Interviewer: What chemical problem does this site pose for a binder?

Designer: It mixes hydrophobic side chains with polar and charged ones across helices, strands and loops. A binder has to cover the greasy parts without burying polar groups that have no partner. The target is a URI domain-containing endonuclease from Aeromonadaceae, possibly just one domain of it, and the binder is a nanobody. Every structure and outcome here is computed, not measured.

Interviewer: The target sequence is: MNSTALEAPWYLYLLRCRDGSFYGGISLDPLRRCHEHNQVPRLASRYVWSRRPATLVWQQPVTDRSTALRLEYRLKRLSRKQKEQLLHAPSEWQQLLLDRNA

The starting nanobody, numbered sequentially rather than by an antibody scheme, is: EVQLVESGGGLVKPGGSLRLSCAASGFTGVFLRSAWFRQAPGKEREFVSKIGLFGGTSYADSVKGRFTISRDNAKNSLYLQMNSLRAEDTAVYYCARDFSAGGKLKVIWGQGTLVTVSS

Backbone model:
């Protein structure tokens, strides 16, 4: 069995929708998930489908699913300005999602 | 380069205690997961304990109630408090931690510290 950090990482991701709004989520494969949102109605978020096409603009590997879910909650609560900050300074995601408030 | 260095291993009698430390150097970010593994001679490396990004812990059944994982984020250090030690706990103990760099998840391992539990 695997003796490493174990499982394939989950990713946080952000899409930018056609109207300029953001959609945050988690996935094992953000590119595939982005395709599903744009092309596969039954697999798409209703939010993204109605605002398609959406573009994958940021992703961040995190470890397991439970960690990803907790970070997704925080990601969805970020303001638009904070989501723009992730795009321009991707390595600073820890400051926005893990620590003190904005 | 990011390095992990274990310390605190040694010789101890059954029933005794040891505290292992794992210090990180060359790293200023946040570790996502941190874990202790151990390997006895002639055996496969086995999981001992882990602590997640938000402090959730888990333990192998063989060490529950005797070992406690903890960390100090300010010092980027990971610890394993080992109580009620048994001969079966004799092994080289390894620290493993992962982090995100360049959009990829990277795992690093320490060189190990020997724990011997013997009369």
């Amino acid at each position: 069995m695997n003796s490493t950090a174990l499982e394939a990482p989950w990713y946080l991701y952000l899409l930018r929708c056609r109207d300029g709004s953001f959609y945050g989520g988690i996935s094992l494969d953000p590119l595939r998930r982005c395709h599903e949102h744009n092309q596969v109605p039954r697999l798409a978020s209703r939010y993204v489908w109605s605002r398609r096409p959406a573009t994958l603009v940021w992703q961040q590997p995190v470890t397991d699913r439970s960690t990803a879910l907790r970070l997704e909650y925080r990601l969805k609560r970020l303001s638009r300005k904070q989501k723009e900050q992730l795009l321009h300074a991707p390595s600073e995601w820890q400051q926005l999602l893990l620590d003190r408030n904005a | 380069e990011v390095q992990l260095v274990e310390s605190g291993g040694g010789l101890v009698k059954p029933g005794g205690s040891l505290r292992l430390s794992c210090a990180a150097s060359g790293f200023t970010g946040v570790f996502l997961r941190s874990a202790w593994f151990r390997q006895a001679p002639g055996k496969e490396r086995e999981f001992v304990s882990k602590i997640g990004l938000f402090g959730g812990t888990s333990y192998a059944d063989s060490v529950k109630g005797r070992f406690t994982i903890s960390r100090d984020n300010a010092k980027n250090s990971l610890y394993l408090q080992m109580n009620s030690l048994r001969a079966e706990d004799t092994a080289v103990y390894y620290c493993a931690r992962d982090f995100s760099a360049g959009g990829k998840l990277k795992v690093i391992w320490g060189q190990g510290t020997l724990v011997t539990v013997s009369s």

How would you describe the impact of R33Y, in the binder's CDR1 loop?

Designer: The starting design has no reliable placement on the target, so Arg33's contacts are unknown. The predicted impact is negative. The mutant can't be placed either, so contacts don't explain why a phenol ring does worse than a flexible cation. The parent sequence, meaning the best design so far, stays unchanged.

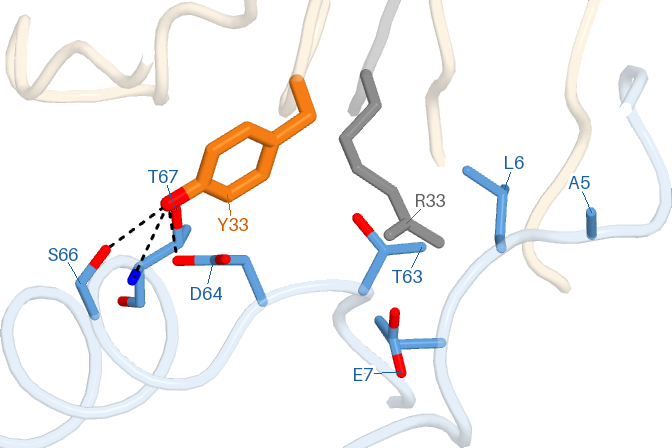
R33Y, with the old side chain gray, the new one orange and target residues blue, including Leu6, Glu7 and Thr63. Each close-up shows one of several predicted models, with close polar atoms joined by dashes; the text follows the consensus of the predictions, so the two can differ.

Interviewer: What happens to binding if we go with S100Y and G103V in CDR3?

Designer: Neither Ser100 nor Gly103 has known partners. Predicted binding gets weaker, and the pose stays uncertain. Both replacements add bulk, but neither can be blamed alone.

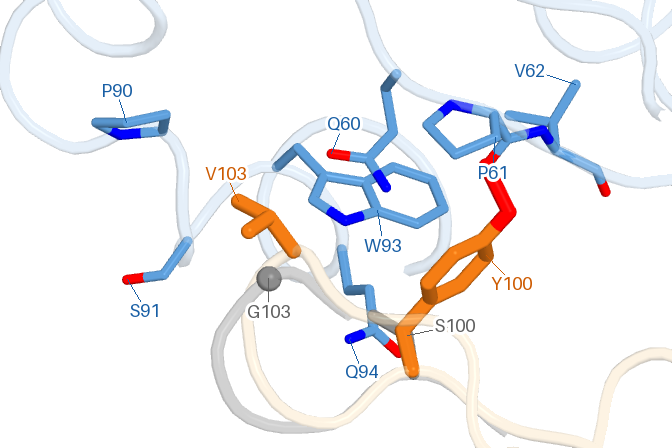
S100Y and G103V, with the old binder laid onto the new pose, near target Gln60, Pro61 and Trp93.

Interviewer: Is the F54R mutant, in CDR2, stronger or weaker than the parent sequence?

Designer: Phe54's contacts are unresolved. The mutant is predicted to be weaker. It has no trustworthy pose, though a charge may be a poor substitute for a hydrophobic ring here.

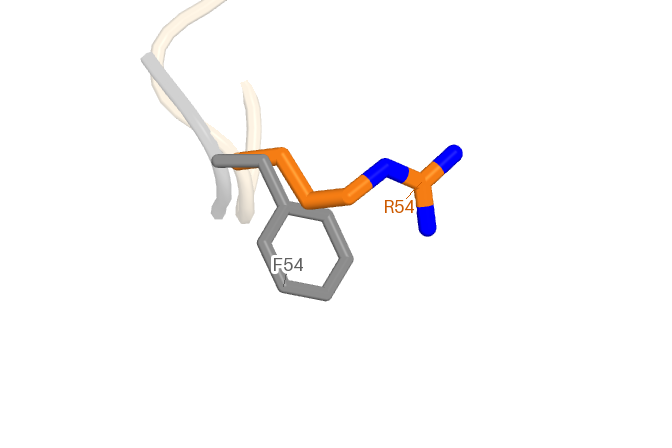
F54R, with the old binder laid onto the new pose and no target residue close enough to draw.

Interviewer: Do L53P in CDR2 and K104S in CDR3 give better affinity?

Designer: I can't assign contacts to Leu53 or Lys104. No, predicted affinity is poorer. Proline restricts the backbone and serine removes a charge, but with the mutant unplaced, the cause stays open.

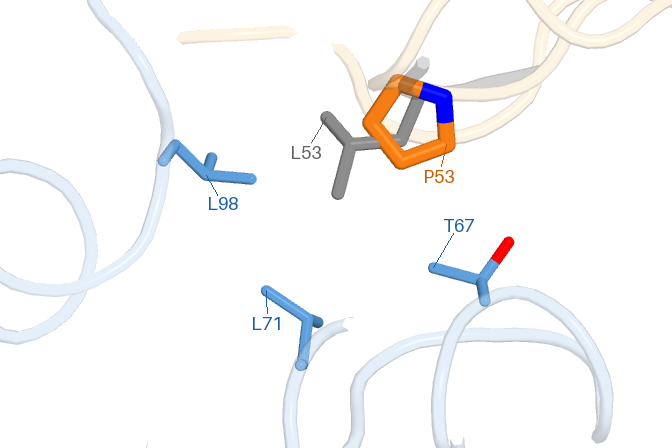
L53P with target Thr67, Leu71 and Leu98.

Interviewer: Which better describes the V107I mutant in CDR3, stronger or weaker?

Designer: What Val107 touches is unclear. Neither word fits, as it is predicted to bind about equivalently. The extra methylene leaves the pose unsettled and isn't carried forward.

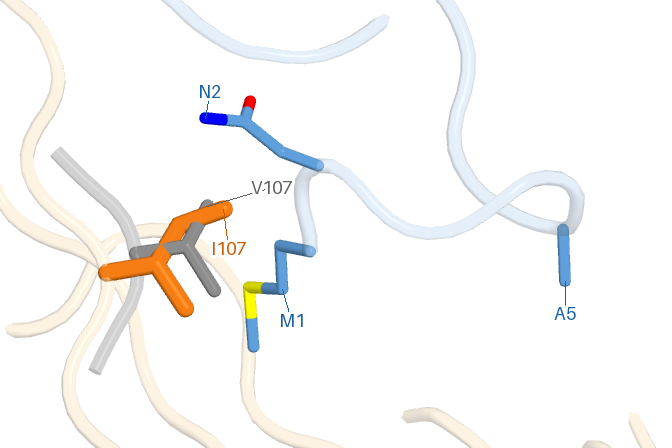
V107I with target Met1, Asn2 and Ala5.

Interviewer: What is the impact on binding strength of L32D in CDR1 with G103I in CDR3?

Designer: Leu32 and Gly103 have no established contacts. Computed binding strength decreases, again without a dependable pose. Trading a hydrophobe for an acid could be costly, as could putting a branched side chain in place of glycine.

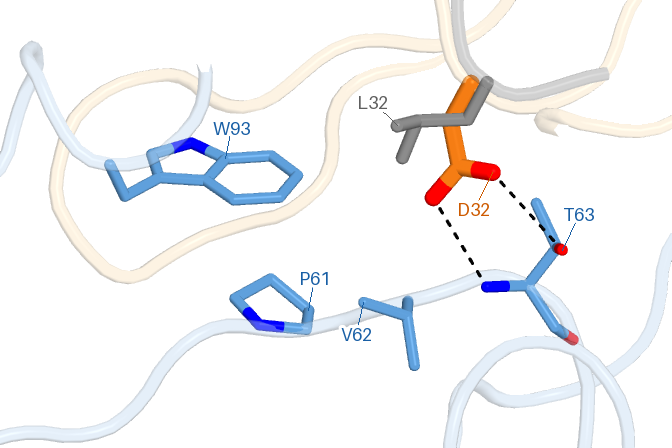
L32D with target Pro61, Val62, Thr63 and Trp93.

Interviewer: How would you describe the impact of F54Y with V107L?

Designer: The partners of Phe54 and Val107 remain unknown. Negative, by the prediction. One replacement adds a hydroxyl and the other lengthens an aliphatic side chain, but no reliable structure tells us which matters.

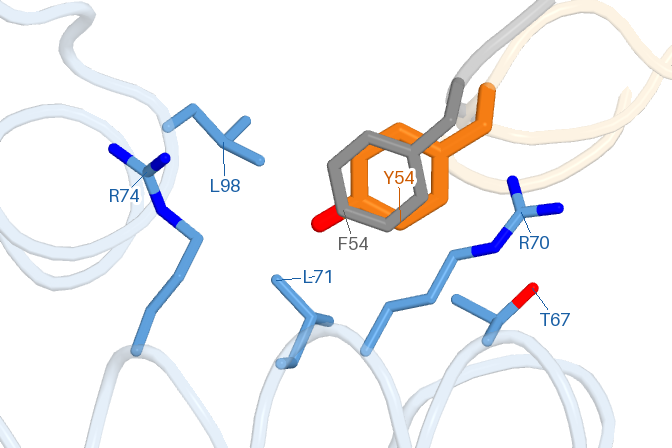
F54Y with target Thr67, Arg70, Leu71 and Arg74.

Interviewer: What happens if we go with F54N?

Designer: We start from the same unplaced phenylalanine, and modelled binding gets weaker. There are no firm contacts to read. Still, arginine and asparagine each lose on their own, which suggests that binder position 54 prefers a nonpolar side chain.

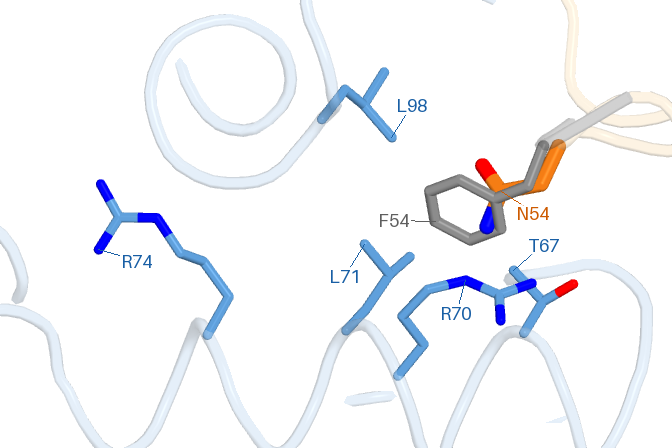
F54N with target Thr67, Arg70, Leu71 and Arg74.

Interviewer: Is the L53S mutant stronger or weaker than the parent sequence?

Designer: Leu53's neighbours on the target are undetermined. Weaker, according to the prediction. The pose is still doubtful, so I can only infer that small, polar serine gives up useful hydrophobic surface.

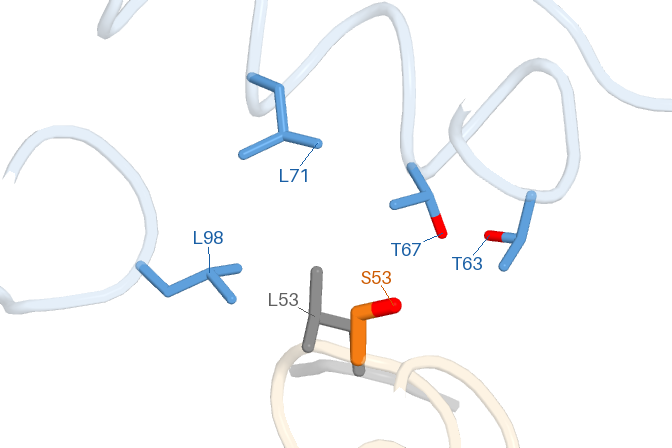
L53S with target Thr63, Thr67, Leu71 and Leu98.

Interviewer: Does G103P give better affinity than the parent sequence has?

Designer: Gly103, in CDR3, has no assignable contacts. Yes, predicted affinity is better, and this mutant becomes the parent sequence. The binder now takes a definite pose, with its Pro103 just grazing target Pro61. So light a touch explains little, and proline may instead help by holding the loop in a suitable shape. Valine and isoleucine lack its backbone ring, although each appears only alongside another replacement.

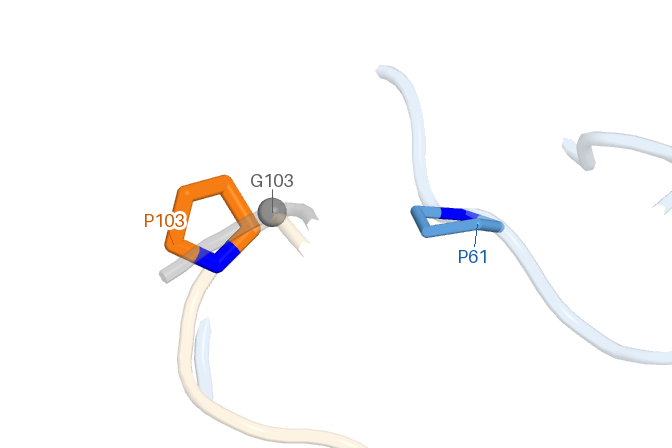
G103P with target Pro61.

Interviewer: Which better describes R33L in CDR1 with D98V in CDR3, a stronger binder or a weaker one?

Designer: Binder Arg33 rests against target Leu6 and Thr63 and hydrogen-bonds to the backbone of target Glu7, while binder Asp98 lies against that same Leu6. The prediction is a stronger binder, so both replacements are carried forward.

Leu33 keeps the packing without the hydrogen bond, and Val98 meets target Thr63. Binder Val30 gains target Leu98, while framework residues Phe37 and Phe47 let go of target Thr4 and Ser3. Two nonpolar side chains are probably cheaper to bury here than two charges, but the credit belongs to the pair.

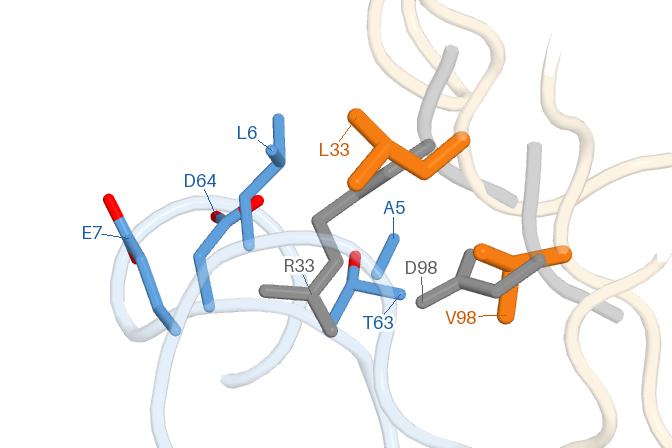
R33L and D98V with target Leu6, Glu7 and Thr63.

Interviewer: What do S100T and V107T, both in CDR3, do to binding strength?

Designer: Binder Ser100 hydrogen-bonds to target Gln60 and Trp93 and packs against the latter, while Val107 has no lasting contact. Predicted strength is essentially unaffected, so the parent sequence stays. Thr100 keeps the packing but loses the hydrogen bonds, and Thr107 brushes target Leu6. Those bonds may be worth little, or the two replacements may offset each other.

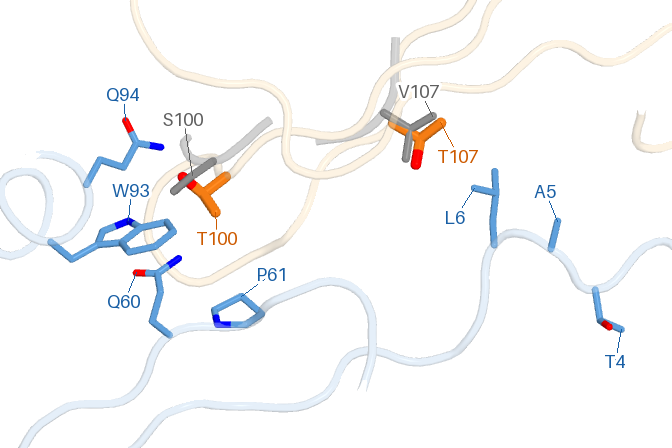
S100T and V107T with target Leu6, Gln60 and Trp93.

Interviewer: How would you describe the impact of S100Y with G102S?

Designer: Ser100 has those same contacts, and its CDR3 neighbour Gly102 only skims target Gln60. Strongly negative, by the prediction. The binder shifts, with Tyr100 lying against target Gln60 and Pro61 and Ser102 finding no steady partner. Binder Val98 loses target Thr63, and binder Leu105 loses both Val62 and Thr63. The large ring may push the loop out of place. Both mutants containing Tyr100 do worse, though neither isolates it.

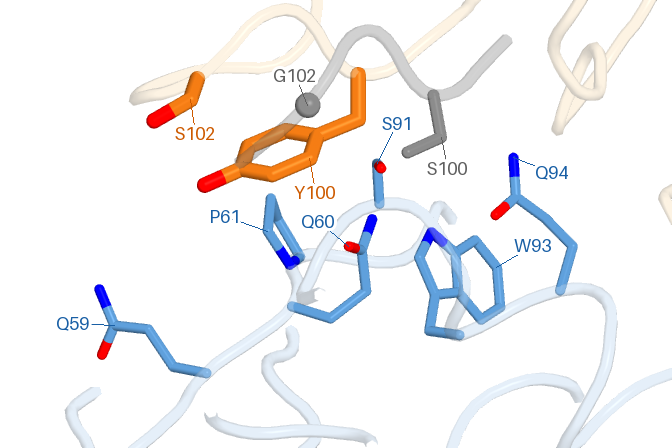
S100Y and G102S with target Gln60, Pro61 and Trp93.

Interviewer: What happens if we go with L32H in CDR1 and L105V in CDR3?

Designer: Binder Leu32 sits against target Trp93, and Leu105 spans target Pro61, Val62 and Thr63. Predicted binding gets much weaker, and the binder can no longer be placed reliably. Histidine is more polar than leucine and valine is shorter, so either or both could undo a hydrophobic anchor.

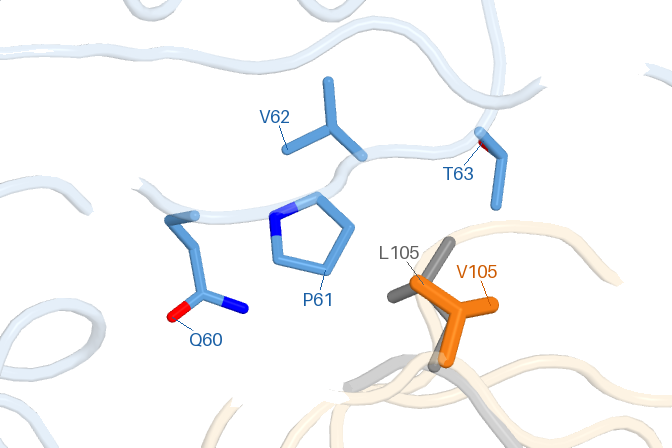
L105V with target Gln60, Pro61, Val62 and Thr63.

Interviewer: Is the mutant with L33D and F54L stronger or weaker than the parent sequence?

Designer: Binder Leu33 touches target Leu6 and Thr63, while Phe54 covers target Thr67, Arg70, Leu71 and Arg74. The mutant is predicted to be about on par, and it isn't kept.

Asp33 packs against target Thr63 and hydrogen-bonds to it, but sits near the like charge of target Asp64. Leu54 keeps the ring's partners except Arg74. Elsewhere, binder Leu53, Ser100 and Pro103 gain contacts, while Val30, Val98 and Leu105 lose some. The gains and losses plausibly cancel.

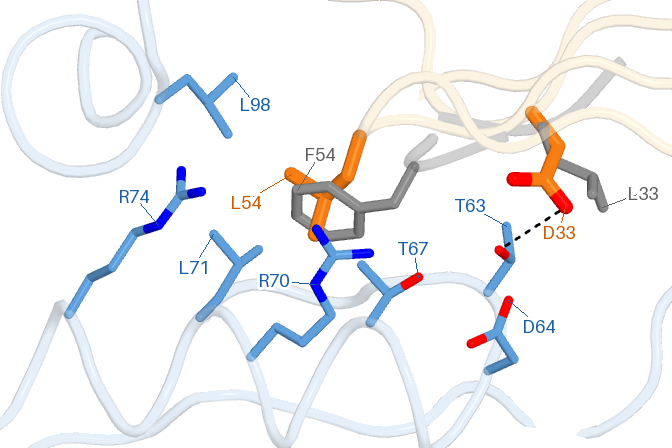
F54L and L33D with target Thr63, Asp64, Thr67 and Arg70.

Interviewer: Do G52N and F54I, both in CDR2, give better affinity?

Designer: Gly52 makes no consistent contact, and Phe54 lies along the target stretch from Thr67 to Arg74. Yes, predicted affinity is better, and both replacements enter the parent sequence.

The pose shifts, with Asn52 hydrogen-bonding to target Asp64 and Thr67 and Ile54 packing against target Thr67 and Arg70. Binder Val30 and Leu53 reach target Trp93, and Ser100 reaches target Pro61, while Val98 leaves target Thr63 and Leu105 leaves target Val62. An amide that partners the polar groups is an attractive explanation, but its effect can't be separated from that of the smaller side chain at 54.

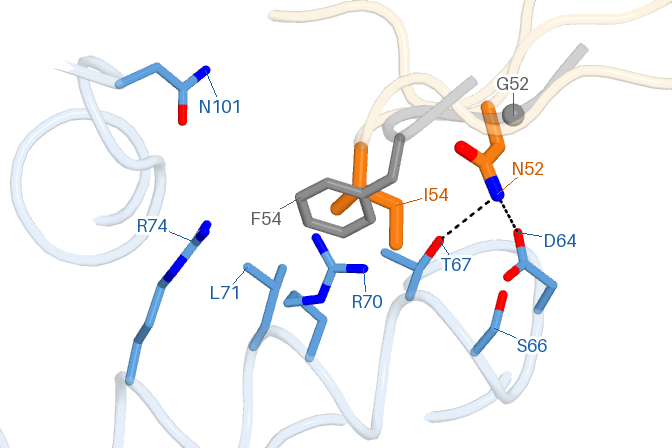
F54I and G52N with target Asp64, Thr67 and Arg70.

Interviewer: Which better describes the L33Q mutant, stronger or weaker?

Designer: Binder Leu33 now rests on target Thr63. The mutant is predicted to be far weaker, with no credible pose. Glutamine may bury an amide that finds no partner. Polarity alone can't be the whole reason, since the shorter aspartate, which hydrogen-bonds to Thr63, is tolerated alongside F54L in the previous parent sequence.

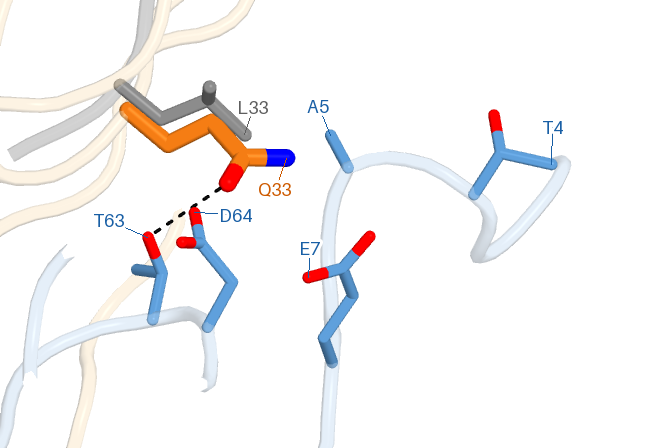
L33Q with target Glu7, Thr63 and Asp64.

Interviewer: What is the impact of I54L on binding strength?

Designer: Binder Ile54 contacts target Thr67 and Arg70. Computed strength is about unchanged, so isoleucine stays. Leu54 adds target Leu71, while binder Leu105 loses target Thr63. This helical surface seems to accept either branching pattern.

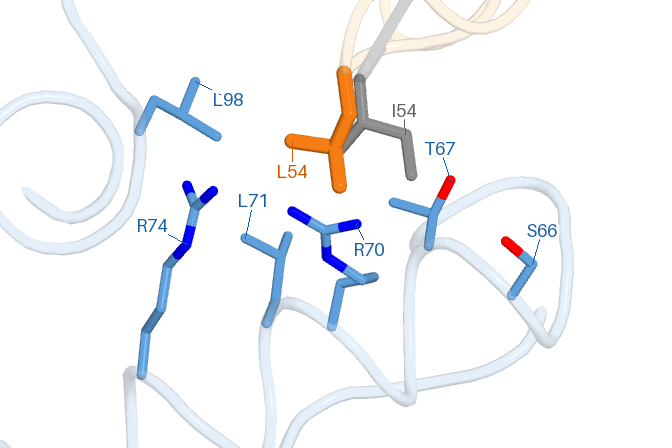
I54L with target Thr67, Arg70 and Leu71.

Interviewer: Which design is best overall?

Designer: The one carrying R33L, G52N, F54I, D98V and G103P. It is predicted to bind far better than the start, with moderate confidence in its interface. Its sequence is: EVQLVESGGGLVKPGGSLRLSCAASGFTGVFLLSAWFRQAPGKEREFVSKINLIGGTSYADSVKGRFTISRDNAKNSLYLQMNSLRAEDTAVYYCARVFSAGPKLKVIWGQGTLVTVSS

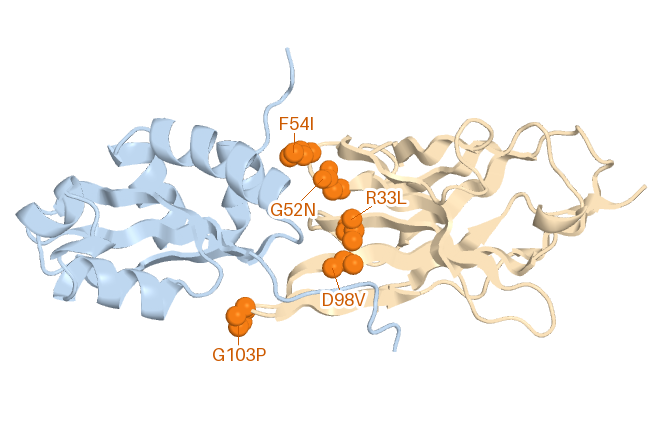
The whole final complex, with the target pale blue, the binder pale orange and side chains that differ from the start as orange spheres.

Interviewer: What does this target want from a binder?

Designer: The predictions favor mostly aliphatic packing with a few well-placed hydrogen bonds. In CDR1, Val30 and Leu32 cover target Trp93, and Leu33 sits on target Thr63. In CDR2, Asn52 bonds to target Asp64 and Thr67, while Leu53 packs against target Thr67, Trp93 and Leu98. Isoleucine or leucine at 54 suits target Thr67 and Arg70.

In CDR3, they favor proline at 103, the one gain traced to a single replacement, which in the final design makes a backbone hydrogen bond to target Tyr11. A small residue at 100 fits beside target Gln60 and Pro61. Val98 and Val107 meet target Leu6, and Leu105 spans target Leu6, Pro9, Pro61 and Thr63.

They disfavor glutamine or tyrosine at binder position 33, serine at 53, and arginine or asparagine at 54. On the weaker evidence of paired replacements, they also argue against a polar residue at 32, proline at 53, a bulky ring at 100 and a shorter side chain at 105.